Reshaping a minibinder for an Acidimicrobiia protein

The starting design was a 70-residue minibinder that rested its first helix, a loop and its third helix against the target, a pyridoxamine 5'-phosphate oxidase N-terminal domain-containing protein from Acidimicrobiia. All structures and binding effects were predicted by computer, and none was measured.

Target sequence: MVLTSRDDLRMIYREARGGAVDKVIHELDHHCRDFLAKSPFMVLSTADANGTVDGSPKGGEPGFAREIDGGRVAWADSSGNNRLDSFENLVANPSVAMLFMIPGLNETLRINGTAALLTDSDLCESFSLGDKPAKVVVAVTVDEAYMHCAKAFRRASLWEPESWLEAEALPSGVEMLRDHAAIDAPVEVLAERYEADTKATLWAPGGGNLDE

Starting binder sequence: MEDYENMSPAEKINRAGMLIGRANKARRAGAPVAEVRAFYEEALSILEGLPFPESRPHTREKIRDYLARS

Backbone model:
């Protein structure tokens, strides 16, 4: 049987209550700011007008995403593959969820809110990647924030280096790309191109198309 | 000076970002090199006062590259 209603769910799951509900806050506090200052990474979730969703990794140095005025969390768009799936979603549907992580910590900070894509010169300069200003700053007005214990990280031993695969056992992202995109080139050539492009663009602002 | 002693790491990171932005804007506007350097030097001082990795080593490296060239 497929569960298709709230009543179906509540035949299996009890209502959320107590700490699970009360922990949600509706603005950033000092705990959120401390978490953000230490976090180098988050997953951004967006959806188009029809509910088709995207998940996109975002990262940088700790504090890459930080509070700005008006109760907002902001970060600079950085160089990627120019698909812009998240940005196309945001112009159609500004609702977002952000899942922040700190390597070594089994808790996450979740922030839900409403995003805007900003090009204000002073703001973009304050989010510079070195001496280059951001071309776009994403700013999320916070609707909800809460800490969540990530039992999934513990089950996966995510932060335990002893549990990670040996290098030889890792999937080859370059081989996967070659095969999925039907690229007629040796894996070694593609790997060199990928490494060179990554080194050239790792800290570049978004808006330039350097992916070939 | 006293402001930095009482600032959280998040506030320090945001202040440093603002100073870097001011430095970049002044540089593009043709401001005196000493003024541009002063903004970068203050930002670097703030970040150097944070523990690793909050001290943002990549950002500090880029600031030092500019200061070495100017």
């Amino acid at each position: 049987m497929v569960l298709t209603s709230r009543d179906d769910l509540r035949m299996i799951y009890r209502e959320a209550r107590g700490g699970a509900v009360d922990k949600v806050i509706h603005e950033l506090d000092h705990h959120c700011r401390d978490f953000l200052a230490k976090s180098p990474f988050m997953v951004l979730s967006t959806a188009d007008a029809n509910g088709t969703v995207d998940g996109s990794p975002k990262g940088g140095e700790p504090g890459f995403a930080r509070e700005i005025d008006g109760g907002r969390v902001a970060w600079a768009d950085s160089s990627g593959n120019n698909r812009l799936d998240s940005f196309e979603n945001l112009v159609a549907n500004p609702s977002v969820a952000m899942l922040f992580m700190i390597p070594g910590l089994n808790e996450t900070l979740r922030i839900n809110g409403t995003a805007a894509l900003l090009t204000d010169s002073d703001l973009c300069e304050s989010f510079s990647l070195g001496d280059k200003p951001a071309k776009v700053v994403v700013a999320v007005t916070v609707d909800e924030a809460y800490m969540h214990c990530a039992k999934a990280f513990r089950r996966a031993s995510l932060w335990e280096p002893e549990s990670w695969l040996e290098a030889e056992a890792l999937p080859s992202g370059v081989e996967m790309l070659r095969d999925h995109a039907a690229i007629d080139a040796p894996v070694e050539v593609l790997a060199e191109r990928y490494e060179a492009d990554t080194k050239a663009t790792l800290w570049a602002p978004g808006g330039g198309n350097l992916d070939e | 000076m006293e402001d930095y002693e009482n600032m959280s790491p998040a506030e320090k990171i945001n202040r440093a970002g603002m100073l870097i932005g001011r430095a970049n804007k002044a540089r593009r506007a043709g401001a005196p090199v000493a003024e541009v350097r002063a903004f970068y030097e203050e930002a670097l001082s703030i970040l150097e006062g944070l523990p690793f990795p909050e001290s943002r080593p990549h950002t500090r490296e880029k600031i030092r590259d500019y200061l070495a060239r100017s």

Along the binder's first helix, A10, I13 and N14 met the target's R33, A37 and R66, while N24, K25, R27 and R28 made polar contacts with the target's acidic stretch from D122 to D131. The loop and third helix gathered around target E61 and P62. Each mutant was made from the best design so far and compared with it.

The predicted verdict on G21→S, in the first helix, was that binding worsened. The glycine had only grazed target E125 and S126, and the mutant could not be placed with confidence. There may have been too little room for even a small side chain, and G21 stayed.

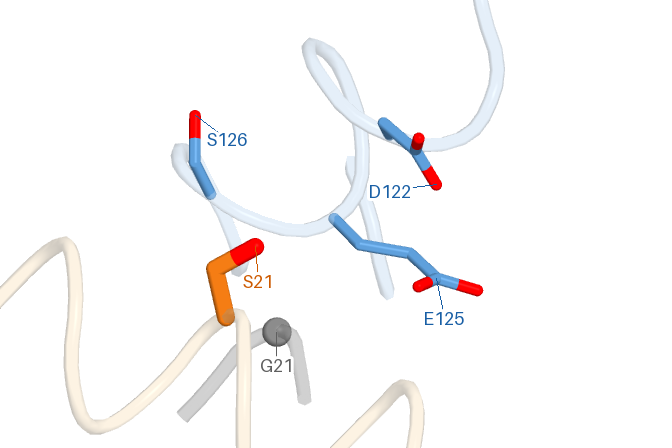
G21→S near target E125 and S126, with the old side chain gray, the new one orange and target residues blue. Dashes in these pictures mark polar contacts in a single prediction; some don't hold up in repeat predictions, and the text doesn't count them.

All told, the mutant carrying A10→V and R28→L was predicted to bind more weakly. On the first helix, A10 had rested against target R33, and R28 had formed a salt bridge with target E125. No reliable pose emerged. Valine adds bulk and leucine cannot pair with a carboxylate, so either could have been responsible. Neither was kept.

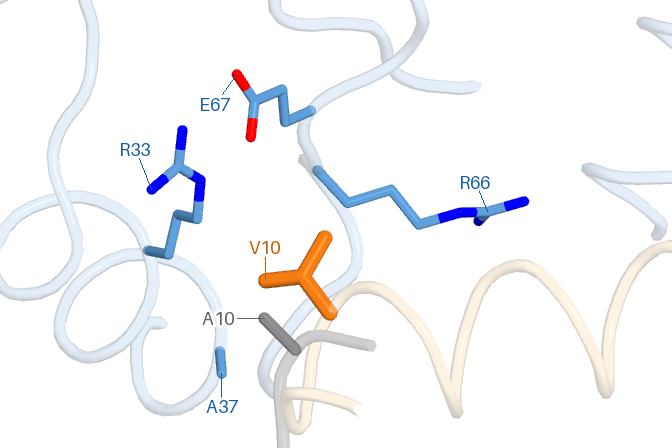
A10→V near target R33, A37, R66 and E67.

For I20→V, the computed change in binding was essentially none. This first-helix isoleucine had brushed target S128 and G130, and the shorter valine made no lasting contact. Those light touches probably mattered little, and the starting design stood.

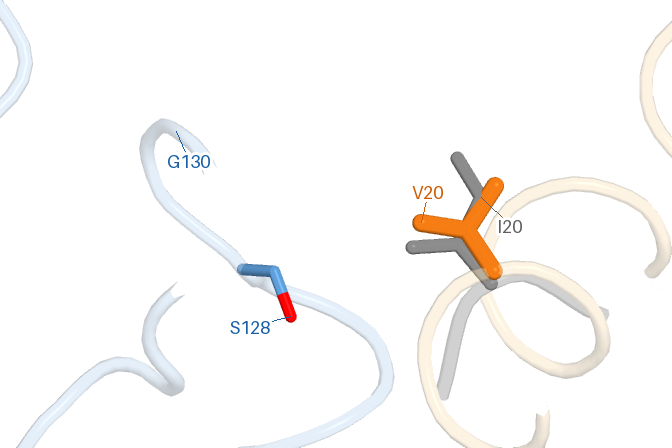
I20→V beside target S128 and G130.

Consider T59→F, in the third helix. It hurt predicted binding severely. Threonine had hydrogen-bonded to target E61 through both backbone and side chain, and the mutant had no dependable placement. Phenylalanine lacks the hydroxyl and is much larger, so it plausibly disrupted that pairing. T59 was retained.

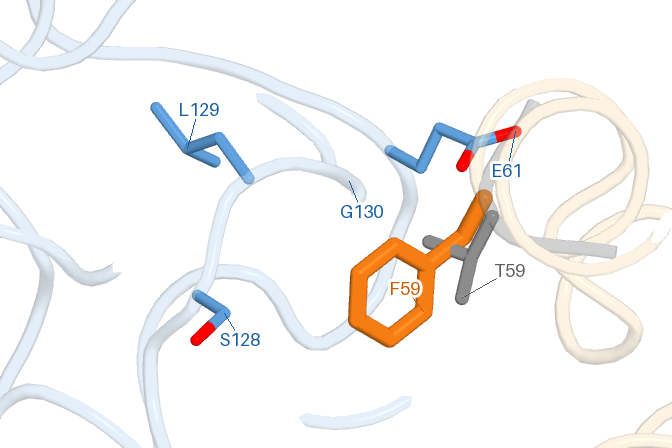
T59→F with target E61, S128, L129 and G130.

When K25→Y was assessed, its modelled binding fell far below that of the best design so far. The first-helix lysine had formed a salt bridge with target D122, which a neutral, bulky tyrosine cannot reproduce. With no trustworthy pose, that explanation remained an inference, and the substitution was dropped.

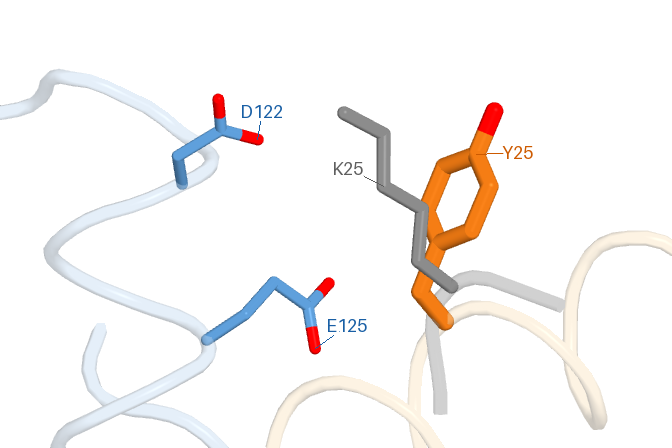
K25→Y near target D122 and E125.

The predicted verdict on P53→V, in the loop, was that binding improved. Proline had leaned on target P62, whereas valine held no steady contact, so the contacts did not explain the gain. Releasing proline's backbone constraint may have let the loop settle differently. This mutant became the best design so far.

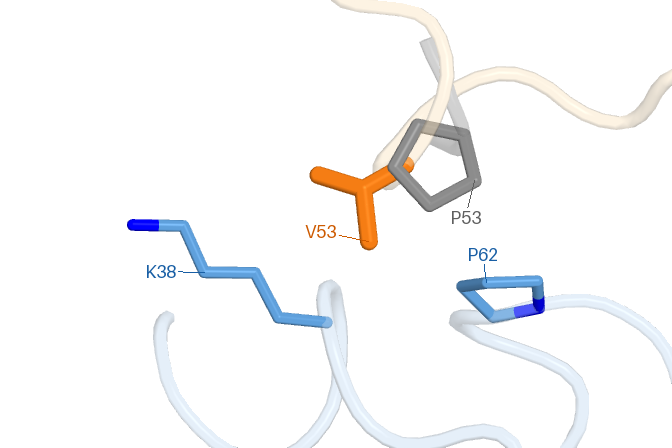
P53→V near target K38 and P62.

Taken together, I13→F and R28→K in the first helix were expected to make binding much weaker. I13 had nestled against target A37 and R28 had paired with target E125, but the mutant's position was uncertain. The ring may have crowded the interface, or lysine may have lacked arginine's reach despite sharing its charge. Both were discarded.

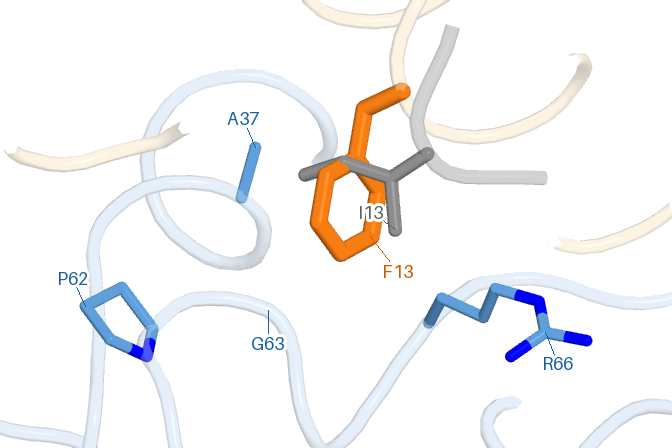
I13→F among target A37, P62, G63 and R66.

For K25→A, the computed change in binding was a decrease. The salt bridge to target D122 disappeared, leaving alanine in faint contact with target E125. Since a small residue also did poorly here, bulk alone seemed an incomplete explanation for the tyrosine result.

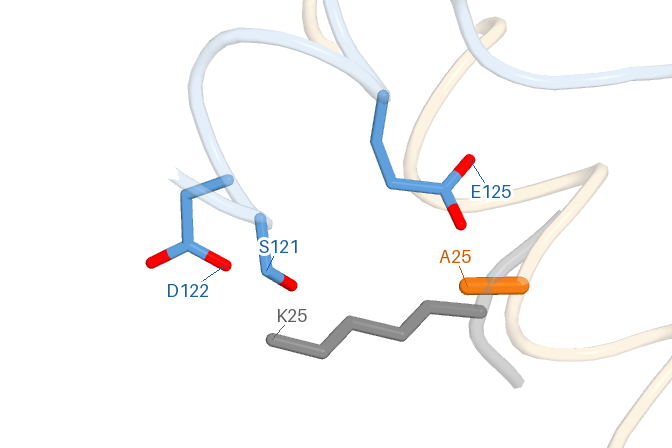
K25→A beside target S121, D122 and E125.

Now take K25→H. It hurt predicted binding. Histidine, shorter than lysine and mostly uncharged at neutral pH, likewise lost target D122 and only skimmed E125. Tyrosine, alanine and histidine together suggested a need for a positive charge on a long side chain, and K25 remained.

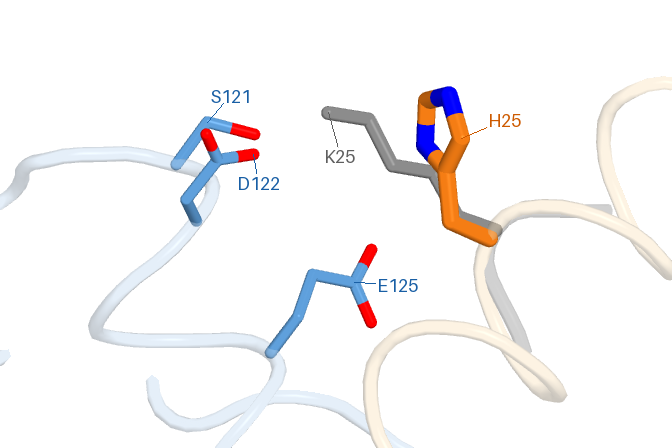
K25→H beside target S121, D122 and E125.

On assessment, the loop substitution R56→F outperformed the best design so far in predicted binding. Arginine had lain against target E61, forming a salt bridge with it and a hydrogen bond to the backbone of target P62. Phenylalanine gave up those bonds and packed against both residues. Elsewhere, binder I13 reached target G63, R27 gained a salt bridge with target D131, and R28 bonded to that residue's backbone, while binder K62 left target G130. Exposed polar bonds compete with water, so a ring covering proline and the carbon stem of glutamate may have been worth more. F56 was carried forward with V53.

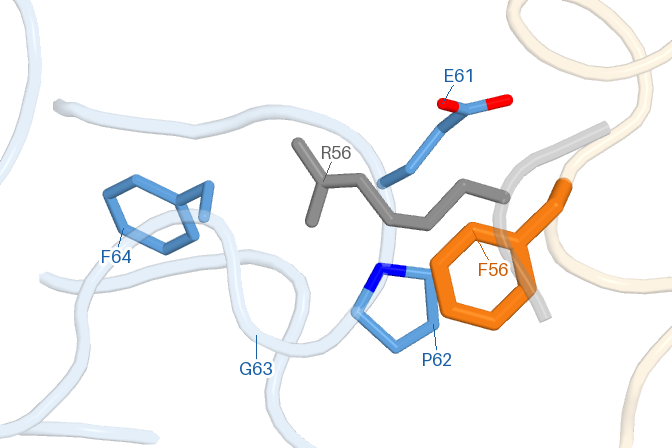
R56→F with target E61, P62, G63 and F64.

The verdict on H58→I, in the third helix, was that modelled binding worsened. Both residues made a backbone hydrogen bond to target E61 and touched target W203, so the contacts offered no explanation. Isoleucine's branching near the backbone may have fitted less comfortably, and it was not adopted.

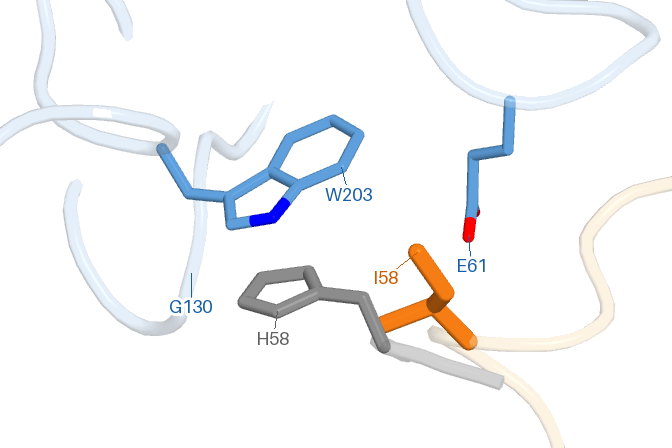
H58→I near target E61, G130 and W203.

Overall, the A10→E mutant was predicted to bind far more weakly. Glutamate preserved the packing against target R33, added a salt bridge to it, and hydrogen-bonded to the backbone of target E67. However, it also brought its negative charge close to that of E67. Repulsion, along with the cost of stripping water from a carboxylate, may have outweighed the new bonds. Alanine stayed.

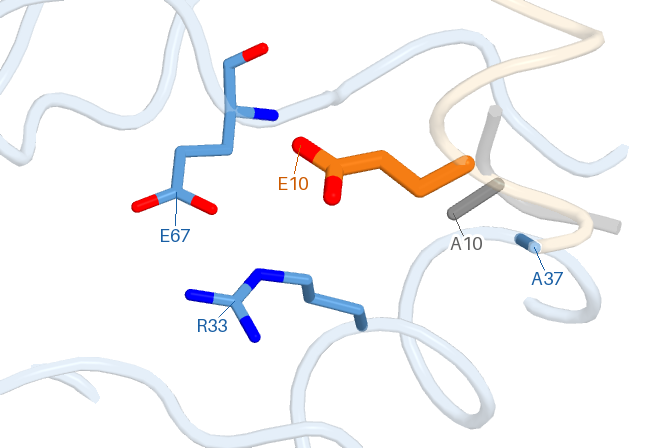
A10→E near target R33, A37 and E67.

For N24→K, in the first helix, the computed change in binding was a large decrease. Asparagine had hydrogen-bonded to target S128 and sat against D131, whereas lysine bonded to the backbone of target G130. Binder R27 and R28 lost their recently gained bonds to D131, and binder N14 lost one to the backbone of target E67. The longer side chain apparently unsettled the helix's seating, and it was set aside.

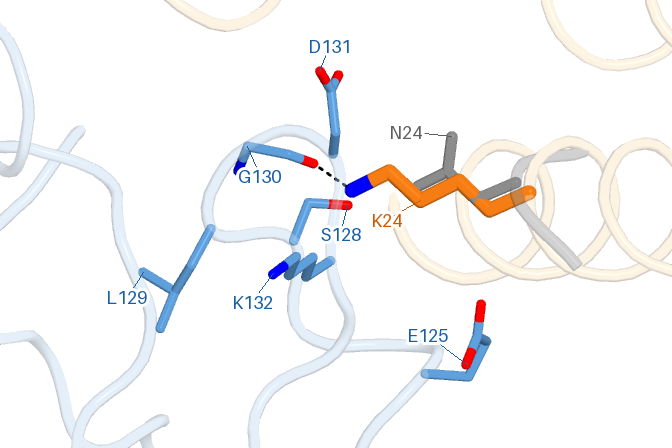
N24→K with target S128, G130 and D131.

Consider N24→K combined with P57→K, the latter in the third helix. The pair hurt predicted binding badly and yielded no convincing pose. Binder P57 had made only glancing contact with target E61. Because N24→K had been very damaging alone, the effect of P57→K was unclear, beyond providing no rescue. Neither was kept.

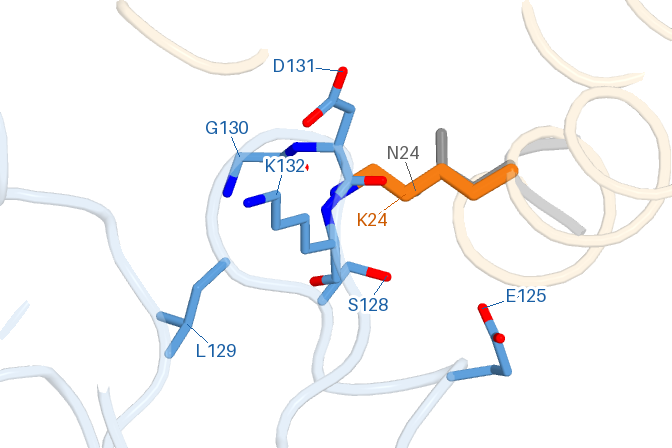
N24→K near target S128, G130 and D131, with the mutant laid onto the earlier design's pose.

When the loop substitution F52→G was assessed, it underperformed the best design so far in modelled binding. The ring had covered target A37, K38 and P62, while glycine made no persistent contact. Binder F56 gained contacts, N14 shifted its packing from target R66 to I68, and binder I13 lost target A37 and G63. The rearrangement seemingly could not make up for the missing ring, so F52 stayed.

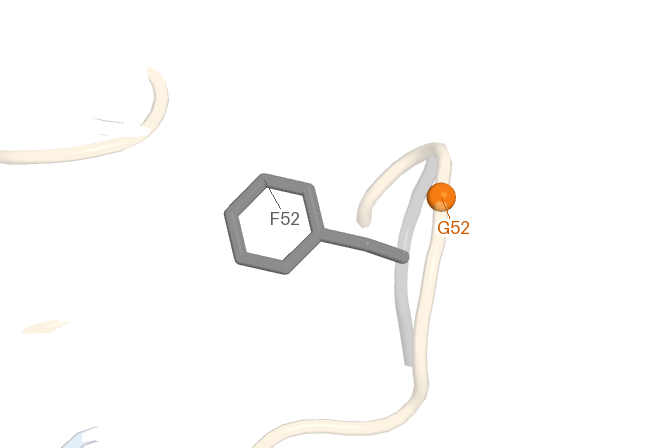
F52→G with the old binder laid onto the new pose and no target residue close enough to be drawn.

The predicted verdict on H58→M with K62→F, both in the third helix, was that binding improved. Methionine kept the backbone hydrogen bond to target E61 and the contact with W203, and also packed against E61. Binder K62 had no stable partner by then, but phenylalanine lay against target G130 and D131. Binder N24 gained a bond to the G130 backbone, while R27 lost its salt bridge to D131. Broader nonpolar packing probably helped, though neither substitution could be credited separately. Both were kept.

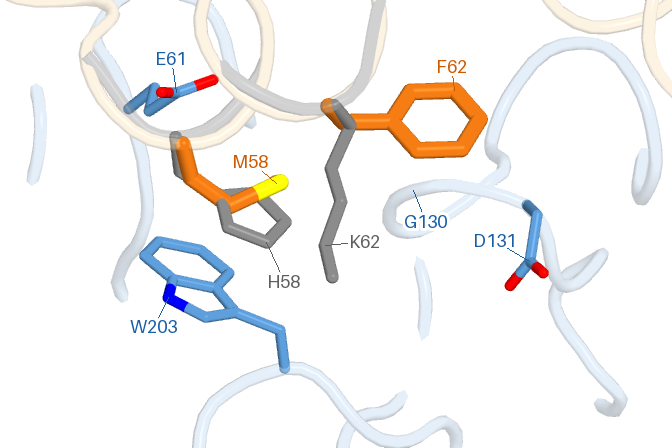
H58→M and K62→F with target E61, G130, D131 and W203.

The mutant that added H58→M and K62→F was the best design overall. It also carried P53→V and R56→F, had a confidently modelled interface, and was predicted to bind far better than the start.

Final binder sequence: MEDYENMSPAEKINRAGMLIGRANKARRAGAPVAEVRAFYEEALSILEGLPFVESFPMTREFIRDYLARS

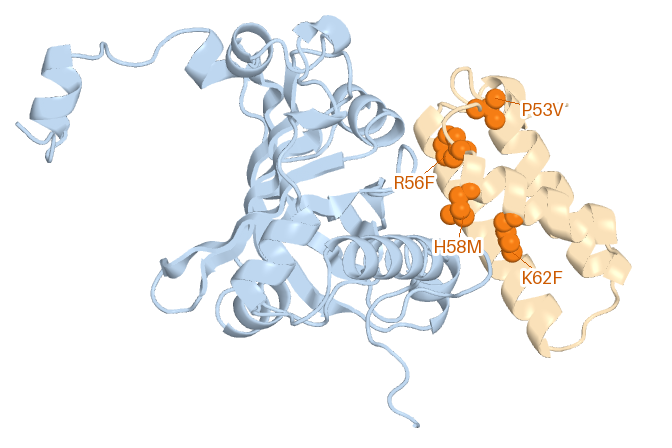
The final complex, with the target pale blue, the binder pale orange and side chains that differ from the start as orange spheres.

Against this target, the predictions favored a first helix that kept its polar pairings: N24 with target S128, a positive K25 with target D122 and, less certainly because it was never changed alone, R28 with target E125. They also favored small residues at binder positions 10 and 21. In the loop and third helix, they favored aromatic rings at 52 and 56 around target P62, valine over proline at 53, and T59 hydrogen-bonded to target E61. Methionine at 58, against target E61 and W203, was favored jointly with phenylalanine at 62, against target G130 and D131. The binder changes to avoid were an acid at 10 beside target E67, lysine at 24, loss of the charge at 25, removal of the ring at 52, isoleucine at 58 and a bulky ring at 59.